The target is an HTH DNA binding domain protein, with this sequence: MTELTYYADIADTLDHIGLIVREYRRGRRLSLRAAADECGVSATSLIRIESGEQSPTVGAVISLLRWMDGGAS

The binder starts from this sequence: DDKIKRIERTIKELKKIKPKVQKHIKIIEKLIKKSDDDDKEDLKELKEILESLDKILENLIEEYEEKLKKAKKAQ

Computed backbone of the complex, before any changes:
């Protein structure tokens, strides 16, 4: 029970990743399409993740974090 | 002026998220101690994700605080 509550709270916190991605993207002056190309997430998914309309998949979270941490290596 | 307010708002929002991430890292550390070997690997991966997010947040906050200094000097 408590563990499920923790997982839900973590998922809710990860839904804030959209703000972080947007501000990172804007800091690099990238369009949504250019950012999507760099991080390997579709432009449609990136739009929805940034707006908070879509919870990212674990794979999408990993791709976004690697991109923001190391750039397009 | 509007640029400065946007930067300040962004810093405020980022600073709200960072302690949440740190709290979750601590919770996951406790869950790892209670878990069997298979669950531990999943939790460690989740912990690594949150630690990366915490580092990115720290860097963004620092970057935006520097932007704020420059914007205030430029007016």

Every structure and every effect on binding described here comes from computation, not from experiment.

## Variant 1: I17A

In the I17A variant, predicted recognition of the target is poorer than in the starting design. I17, on the binder's first helix, lies against target H16. Alanine probably leaves too little side chain to cover that surface, though the variant cannot be placed reliably enough to tell. The swap is dropped.

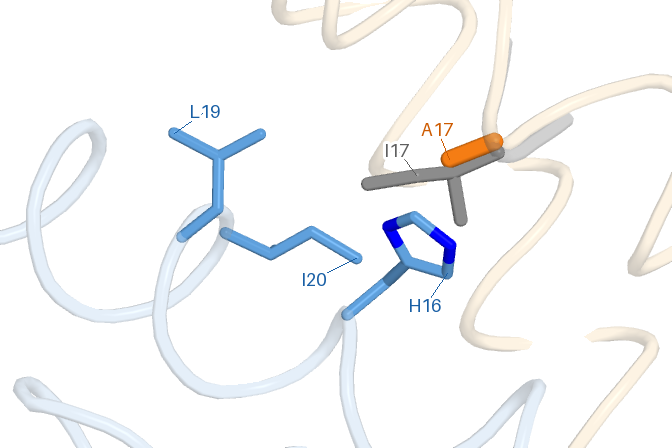
I17A is shown near target H16, L19 and I20, with the old side chain gray, the new one orange and target residues blue. These views use one predicted model apiece and draw its polar contacts as dashes; some don't hold up in repeat predictions, and the text doesn't count them.

## Variant 2: L43Y and I56L

Should the binder carry L43Y and I56L, its affinity is expected to fall. Both sit on the second helix, where L43 meets target Y7 and I56 meets target L65 and M68. The variant has no dependable binding geometry, so the added bulk at 43 and the altered branching at 56 cannot be judged separately. Neither is kept.

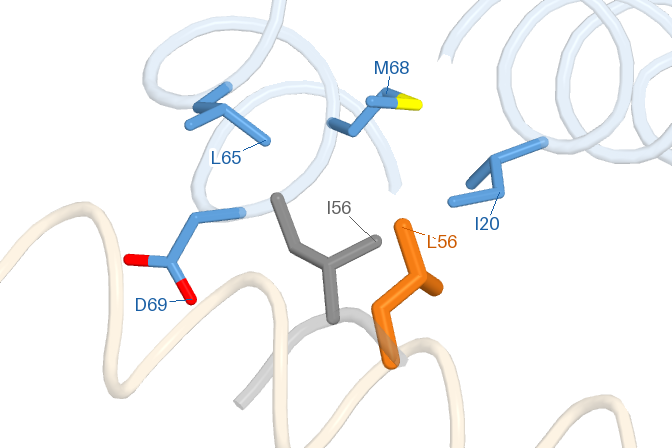
I56L is shown with target I20, L65, M68 and D69.

## Variant 3: R6L and I28T

Given R6L and I28T, modelled binding drops. On the first helix, leucine removes a positive charge close to target R26, while threonine shortens and adds polarity to a side chain resting on target I10. Relieving repulsion might seem helpful, but the complex is too uncertain to assign the loss to either swap. The starting design stays.

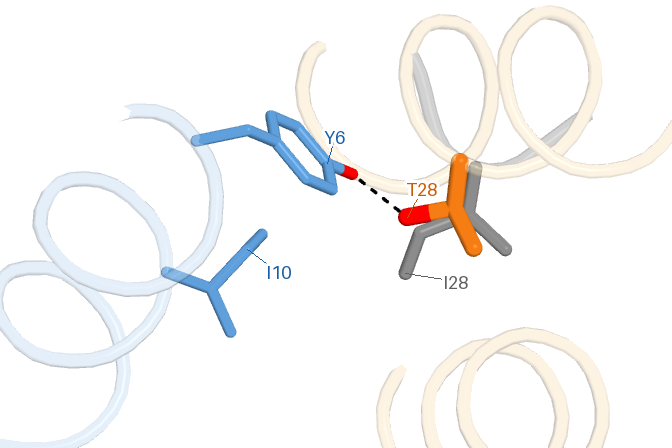
I28T is shown with target Y6 and I10.

## Variant 4: L46Y

For the L46Y variant, the computed strength of binding shrinks. Binder L46 fits against target I10, an aliphatic pairing that a large ring with a polar tip may disrupt. Crowding is only an inference, since the model finds no convincing placement. Leucine is retained.

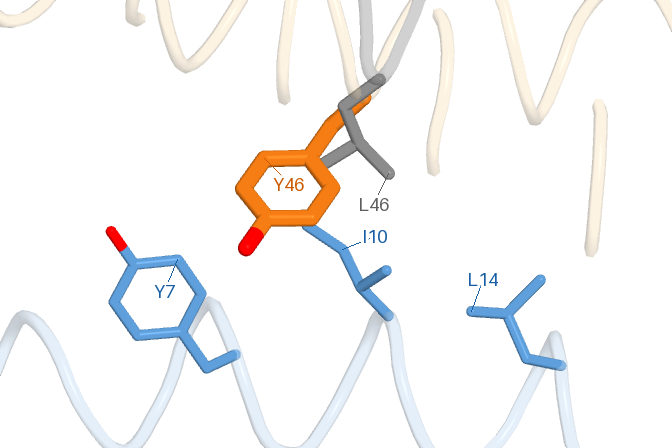
L46Y is shown with target Y7, I10 and L14.

## Variant 5: V21A and Y64K

Per the model, V21A with Y64K probably boosts affinity greatly. Binder position 21 only grazes target T13, before and after. On the second helix, Y64 lay against target E23 and hydrogen-bonded to it. K64 still lies along E23, but forms a salt bridge with it and a hydrogen bond to its backbone.

Charge pairing is the likelier source of the gain, although the swaps are not tested apart. Binder L43 loses its contact with target Y7. Both swaps are carried forward.

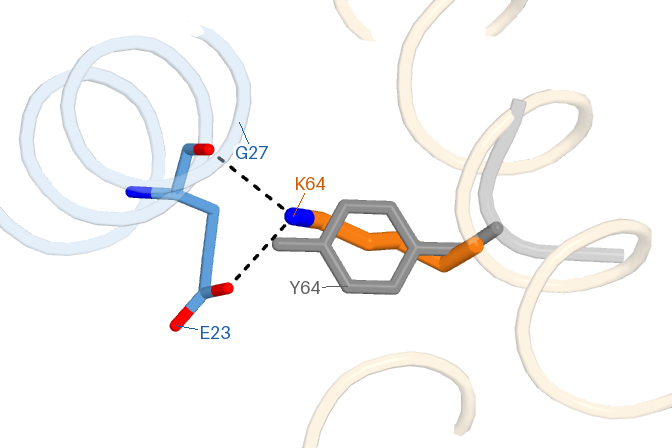
Y64K is shown with target E23 and G27.

## Variant 6: E13K

In the E13K variant, predicted recognition about equals that of the best design so far. Binder E13, on the first helix, hardly reaches target L19, whereas lysine rests against it. Neither this contact nor the reversed charge seems to matter much, and E13 stays.

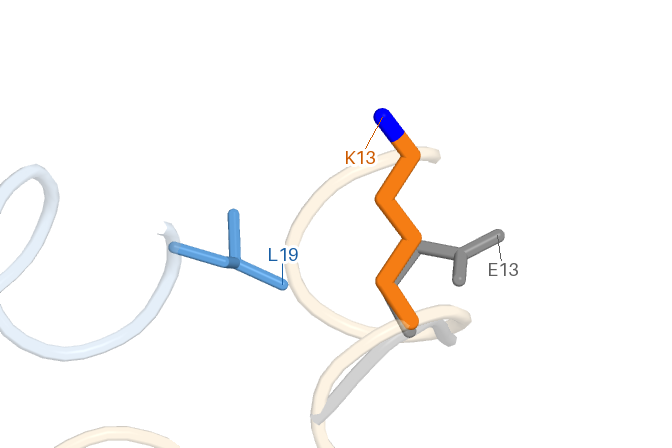
E13K is shown with target L19.

## Variant 7: L31K and I56V

Should the binder carry L31K and I56V, its affinity is predicted to rise. K31 keeps leucine's contact with target Y6 and adds a salt bridge to target E3: lysine offers both a hydrocarbon stem and a charged tip. The smaller V56 still meets target L65, M68 and D69.

Elsewhere, binder I17 and L60 gain contact with target I20 and E23 respectively, while binder L50 and L53 draw away from target I10 and I20. The salt bridge is a plausible contributor, but the credit belongs to the pair, and both are kept.

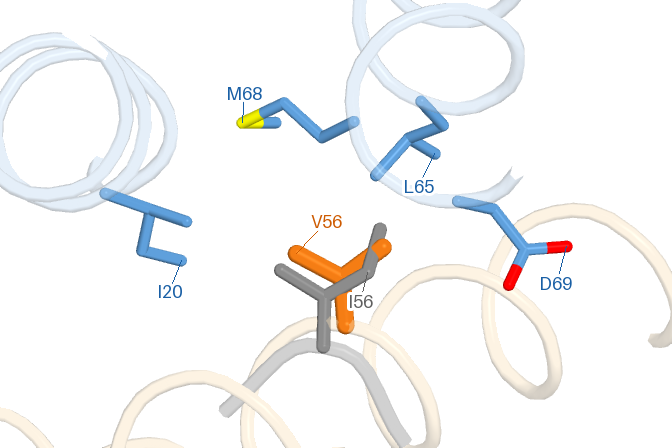
I56V is shown with target I20, L65, M68 and D69.

## Variant 8: T10S and A21S

Given T10S and A21S, computed binding drops. Binder position 10 trades packing against target E23 for a hydrogen bond, and position 21 brushes target H16 instead of T13. The binder shifts, and its H24 loses packing with target D9 and I10 and a hydrogen bond to T13.

Binder E13 gains a salt bridge to target R22 but also approaches the like-charged target E23. The new contacts apparently fail to repay the old ones, and both swaps are discarded.

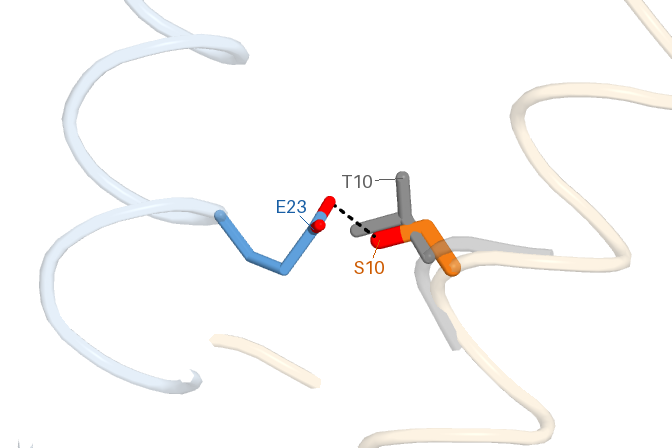
T10S is shown with target E23, with the old binder laid onto the new pose.

## Variant 9: L14Q and L60K

For the variant with L14Q and L60K, the predicted strength of binding shrinks sharply. Binder L14 covered target L19, and binder L60 nestled among target I20, E23 and Y24. Polar replacements probably suit these largely nonpolar surfaces poorly, even with an acid nearby for lysine. No reliable complex emerges to show which costs more, and both leucines stay.

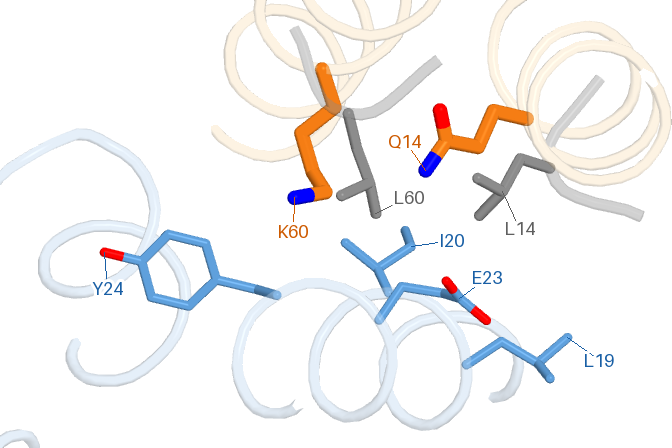
L60K and L14Q are shown with target L19, I20, E23 and Y24.

## Variant 10: I49Y

Per the model, I49Y probably lowers affinity a great deal. Tyrosine, on the second helix, meets target I62 just as isoleucine did. Binder K20 even gains a salt bridge to target D12, and binder L53 regains target I20. These contacts do not explain the loss; the ring may simply fit this aliphatic patch badly. I49 is retained.

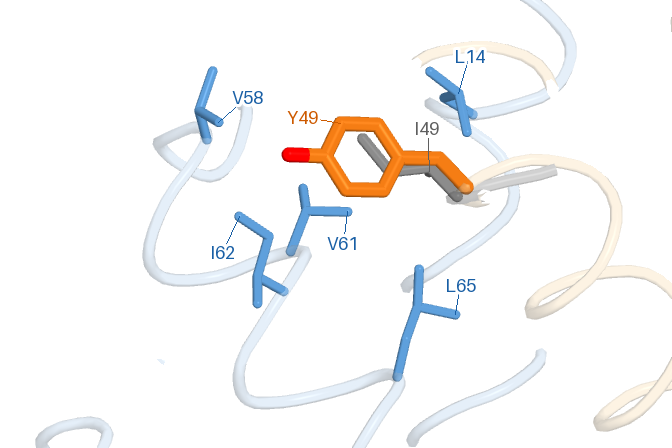
I49Y is shown with target L14, V58, V61, I62 and L65.

## Variant 11: H24Q and K31R

With H24Q and K31R, modelled recognition roughly matches that of the best design so far. Binder H24 lay against target D9, I10 and T13 and hydrogen-bonded to Y6 and T13. Glutamine keeps the I10 packing and the T13 bond, and bonds to the backbone of D9. R31 preserves lysine's contacts with target E3 and Y6 and also reaches the backbone of target M1. Similar chemistry seems to do a similar job, and neither swap is adopted.

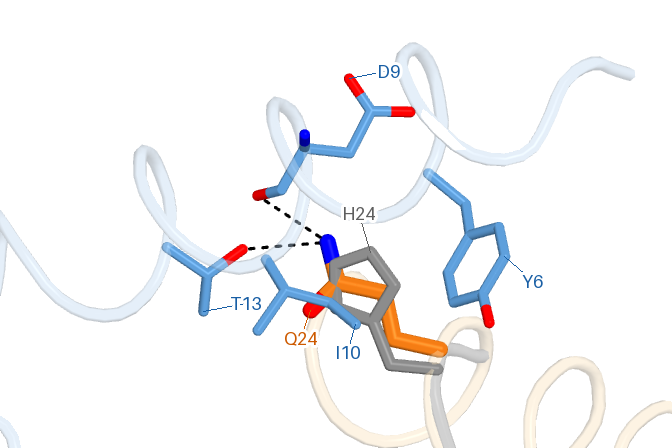
H24Q is shown with target Y6, D9, I10 and T13.

## Variant 12: K20S and V56I

Should the binder carry K20S and V56I, its affinity is expected to fall steeply. Binder K20 only skimmed target T13 and H16. Serine hydrogen-bonds to T13, while binder H24 loses its hold on target T13 and D9. The restored I56 has the same partners as valine.

Binder K31 gains a salt bridge to target D9, and binder D39 and L43 reach target Y6. The rearrangement may be unfavorable overall, but the contacts do not single out a cause. Both swaps are dropped.

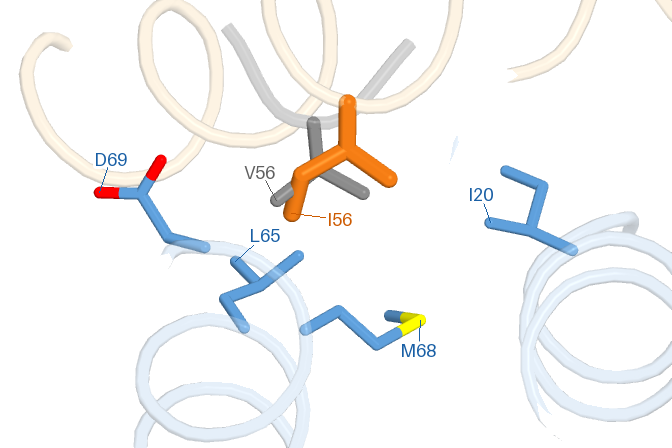
V56I is shown with target I20, L65, M68 and D69.

## Variant 13: L14N and I28E

Given L14N and I28E, predicted binding drops sharply. Binder N14 gives up leucine's contact with target L19 and only grazes target I20. Binder I28 was in faint contact with target Y6 and I10, whereas glutamate lies against Y6 and hydrogen-bonds to it.

Binder I17, L60 and K64 also lose contacts with target I20, Y24 and the E23 backbone, respectively. Lost nonpolar coverage may be responsible, as may an acid added near the target's acidic first helix. Neither swap is kept.

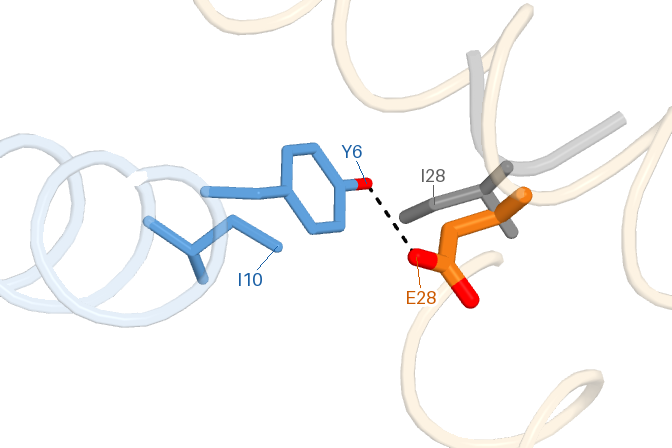
I28E is shown with target Y6 and I10.

## Variant 14: E13L

For the E13L variant, the computed strength of binding persists at about the same level. Leucine settles on target L19, but binder L14 loses that same partner and binder I17 loses target I20. Packing seems to be redistributed rather than increased, and E13 stays.

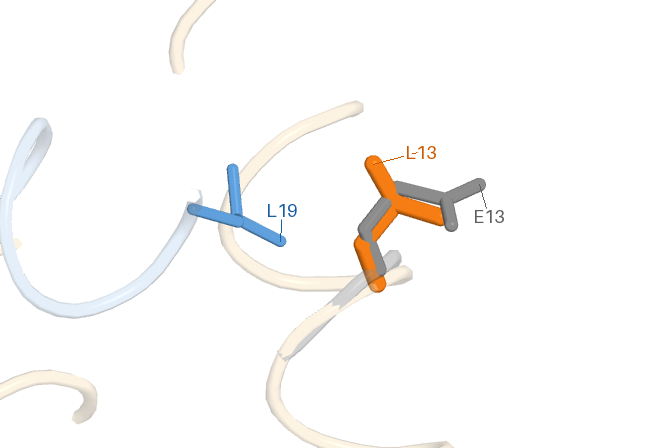
E13L is shown with target L19.

## Variant 15: L50I and L53D

Per the model, L50I with L53D probably lowers affinity severely. On the second helix, L50 lightly touched target I10 and L14, and L53 rested on target L65. Aspartate is the stronger suspect, since burying a charge against hydrocarbon is costly. However, the swaps come together and the complex is poorly defined. Both are discarded.

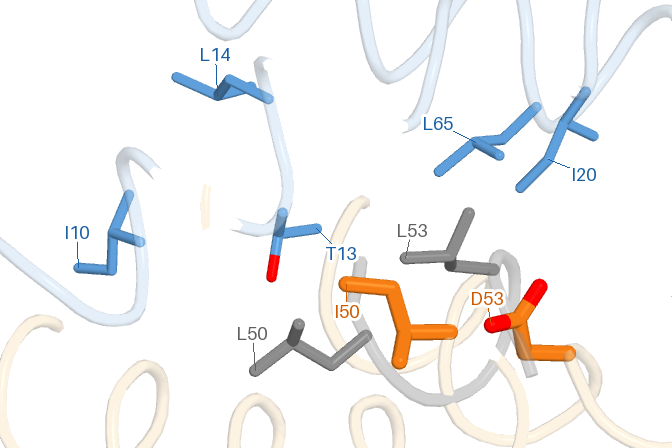
L53D and L50I are shown with target I10, T13, L14, I20 and L65.

## Variant 16: E13R and E45N

With E13R and E45N, predicted recognition is about equal to that of the best design so far. Arginine lies on target L19, as lysine and leucine did. Binder position 45 goes from skimming target I62 to having no lasting contact, and binder L46 picks up target Y7. Both swapped positions appear peripheral, and the design is left unchanged.

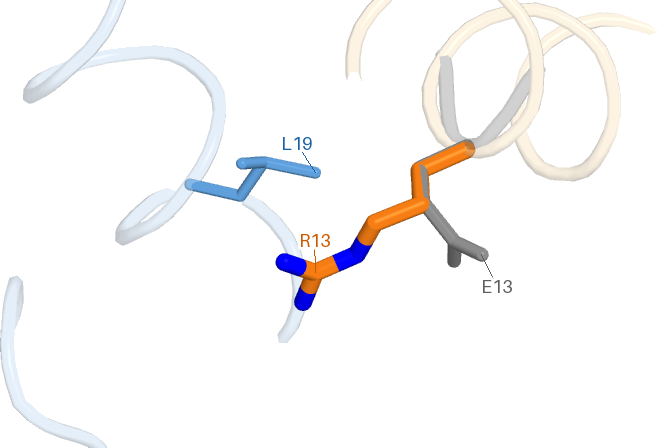
E13R is shown with target L19.

## Variant 17: I28T

Should the binder carry I28T, its affinity is predicted to rise. Threonine replaces isoleucine's faint contacts with a hydrogen bond to target Y6. Binder L46 also gains Y6, although binder H24 lets go of target T13.

A small, neutral hydrogen-bonding group seems to suit this spot. E28 bonded to Y6 too, but brought a charge and came with L14N. The earlier loss with I28T involved R6L and a different background, so it did not measure threonine alone. The swap is kept.

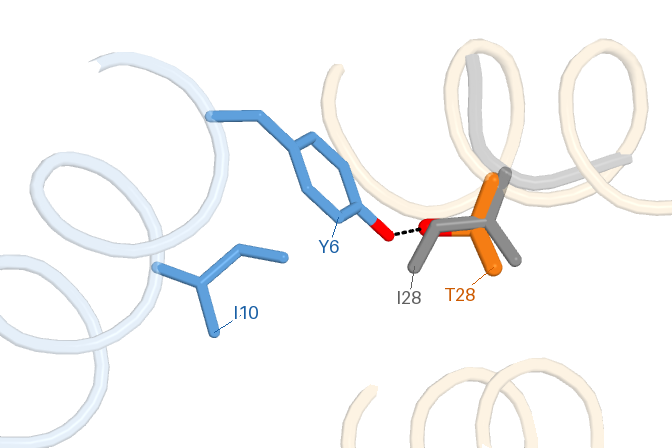
I28T is shown with target Y6 and I10.

## What the target wants

The best design overall carries V21A, I28T, L31K, I56V and Y64K, and is predicted to bind far better than the start, in a confidently modelled complex.

Its sequence is: DDKIKRIERTIKELKKIKPKAQKHIKITEKKIKKSDDDDKEDLKELKEILESLDKVLENLIEEKEEKLKKAKKAQ

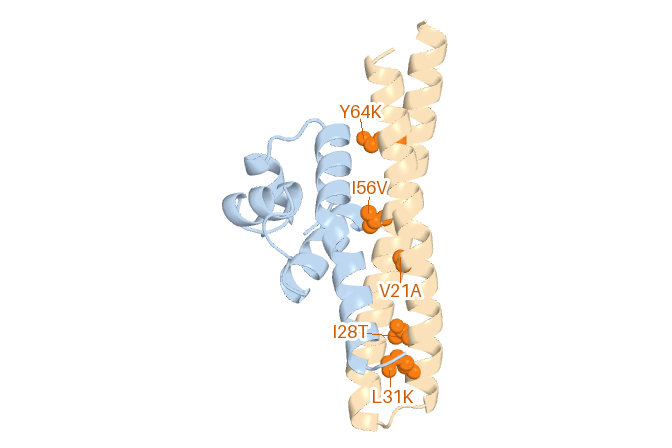
The whole final complex is shown with the target pale blue, the binder pale orange and the side chains that differ from the start as orange spheres.

The predictions favor an aliphatic core on two helices. Binder L14 and I17 cover target L19, H16 and I20. Binder L46 meets target Y6 and I10, I49 meets target I62, L53 and V56 meet target L65, and L57 and L60 meet target I20.

Around this core, they favor positive side chains facing the target's acids: binder K31 at E3, K55 at D69, and K64 and R6 at E23. They also favor threonine at binder position 28, bonded to target Y6. Binder position 13 tolerates acidic, basic and nonpolar residues, and Q24 with R31 is a workable alternative to H24 with K31.

The predictions argue against trimming binder I17 to alanine and against tyrosine at 46 or 49. They also disfavor polar or charged residues at 14, 53 and 60, though that evidence comes from paired swaps. A new hydrogen bond or salt bridge is no guarantee of better predicted binding, and has to be weighed against what changes elsewhere in the interface.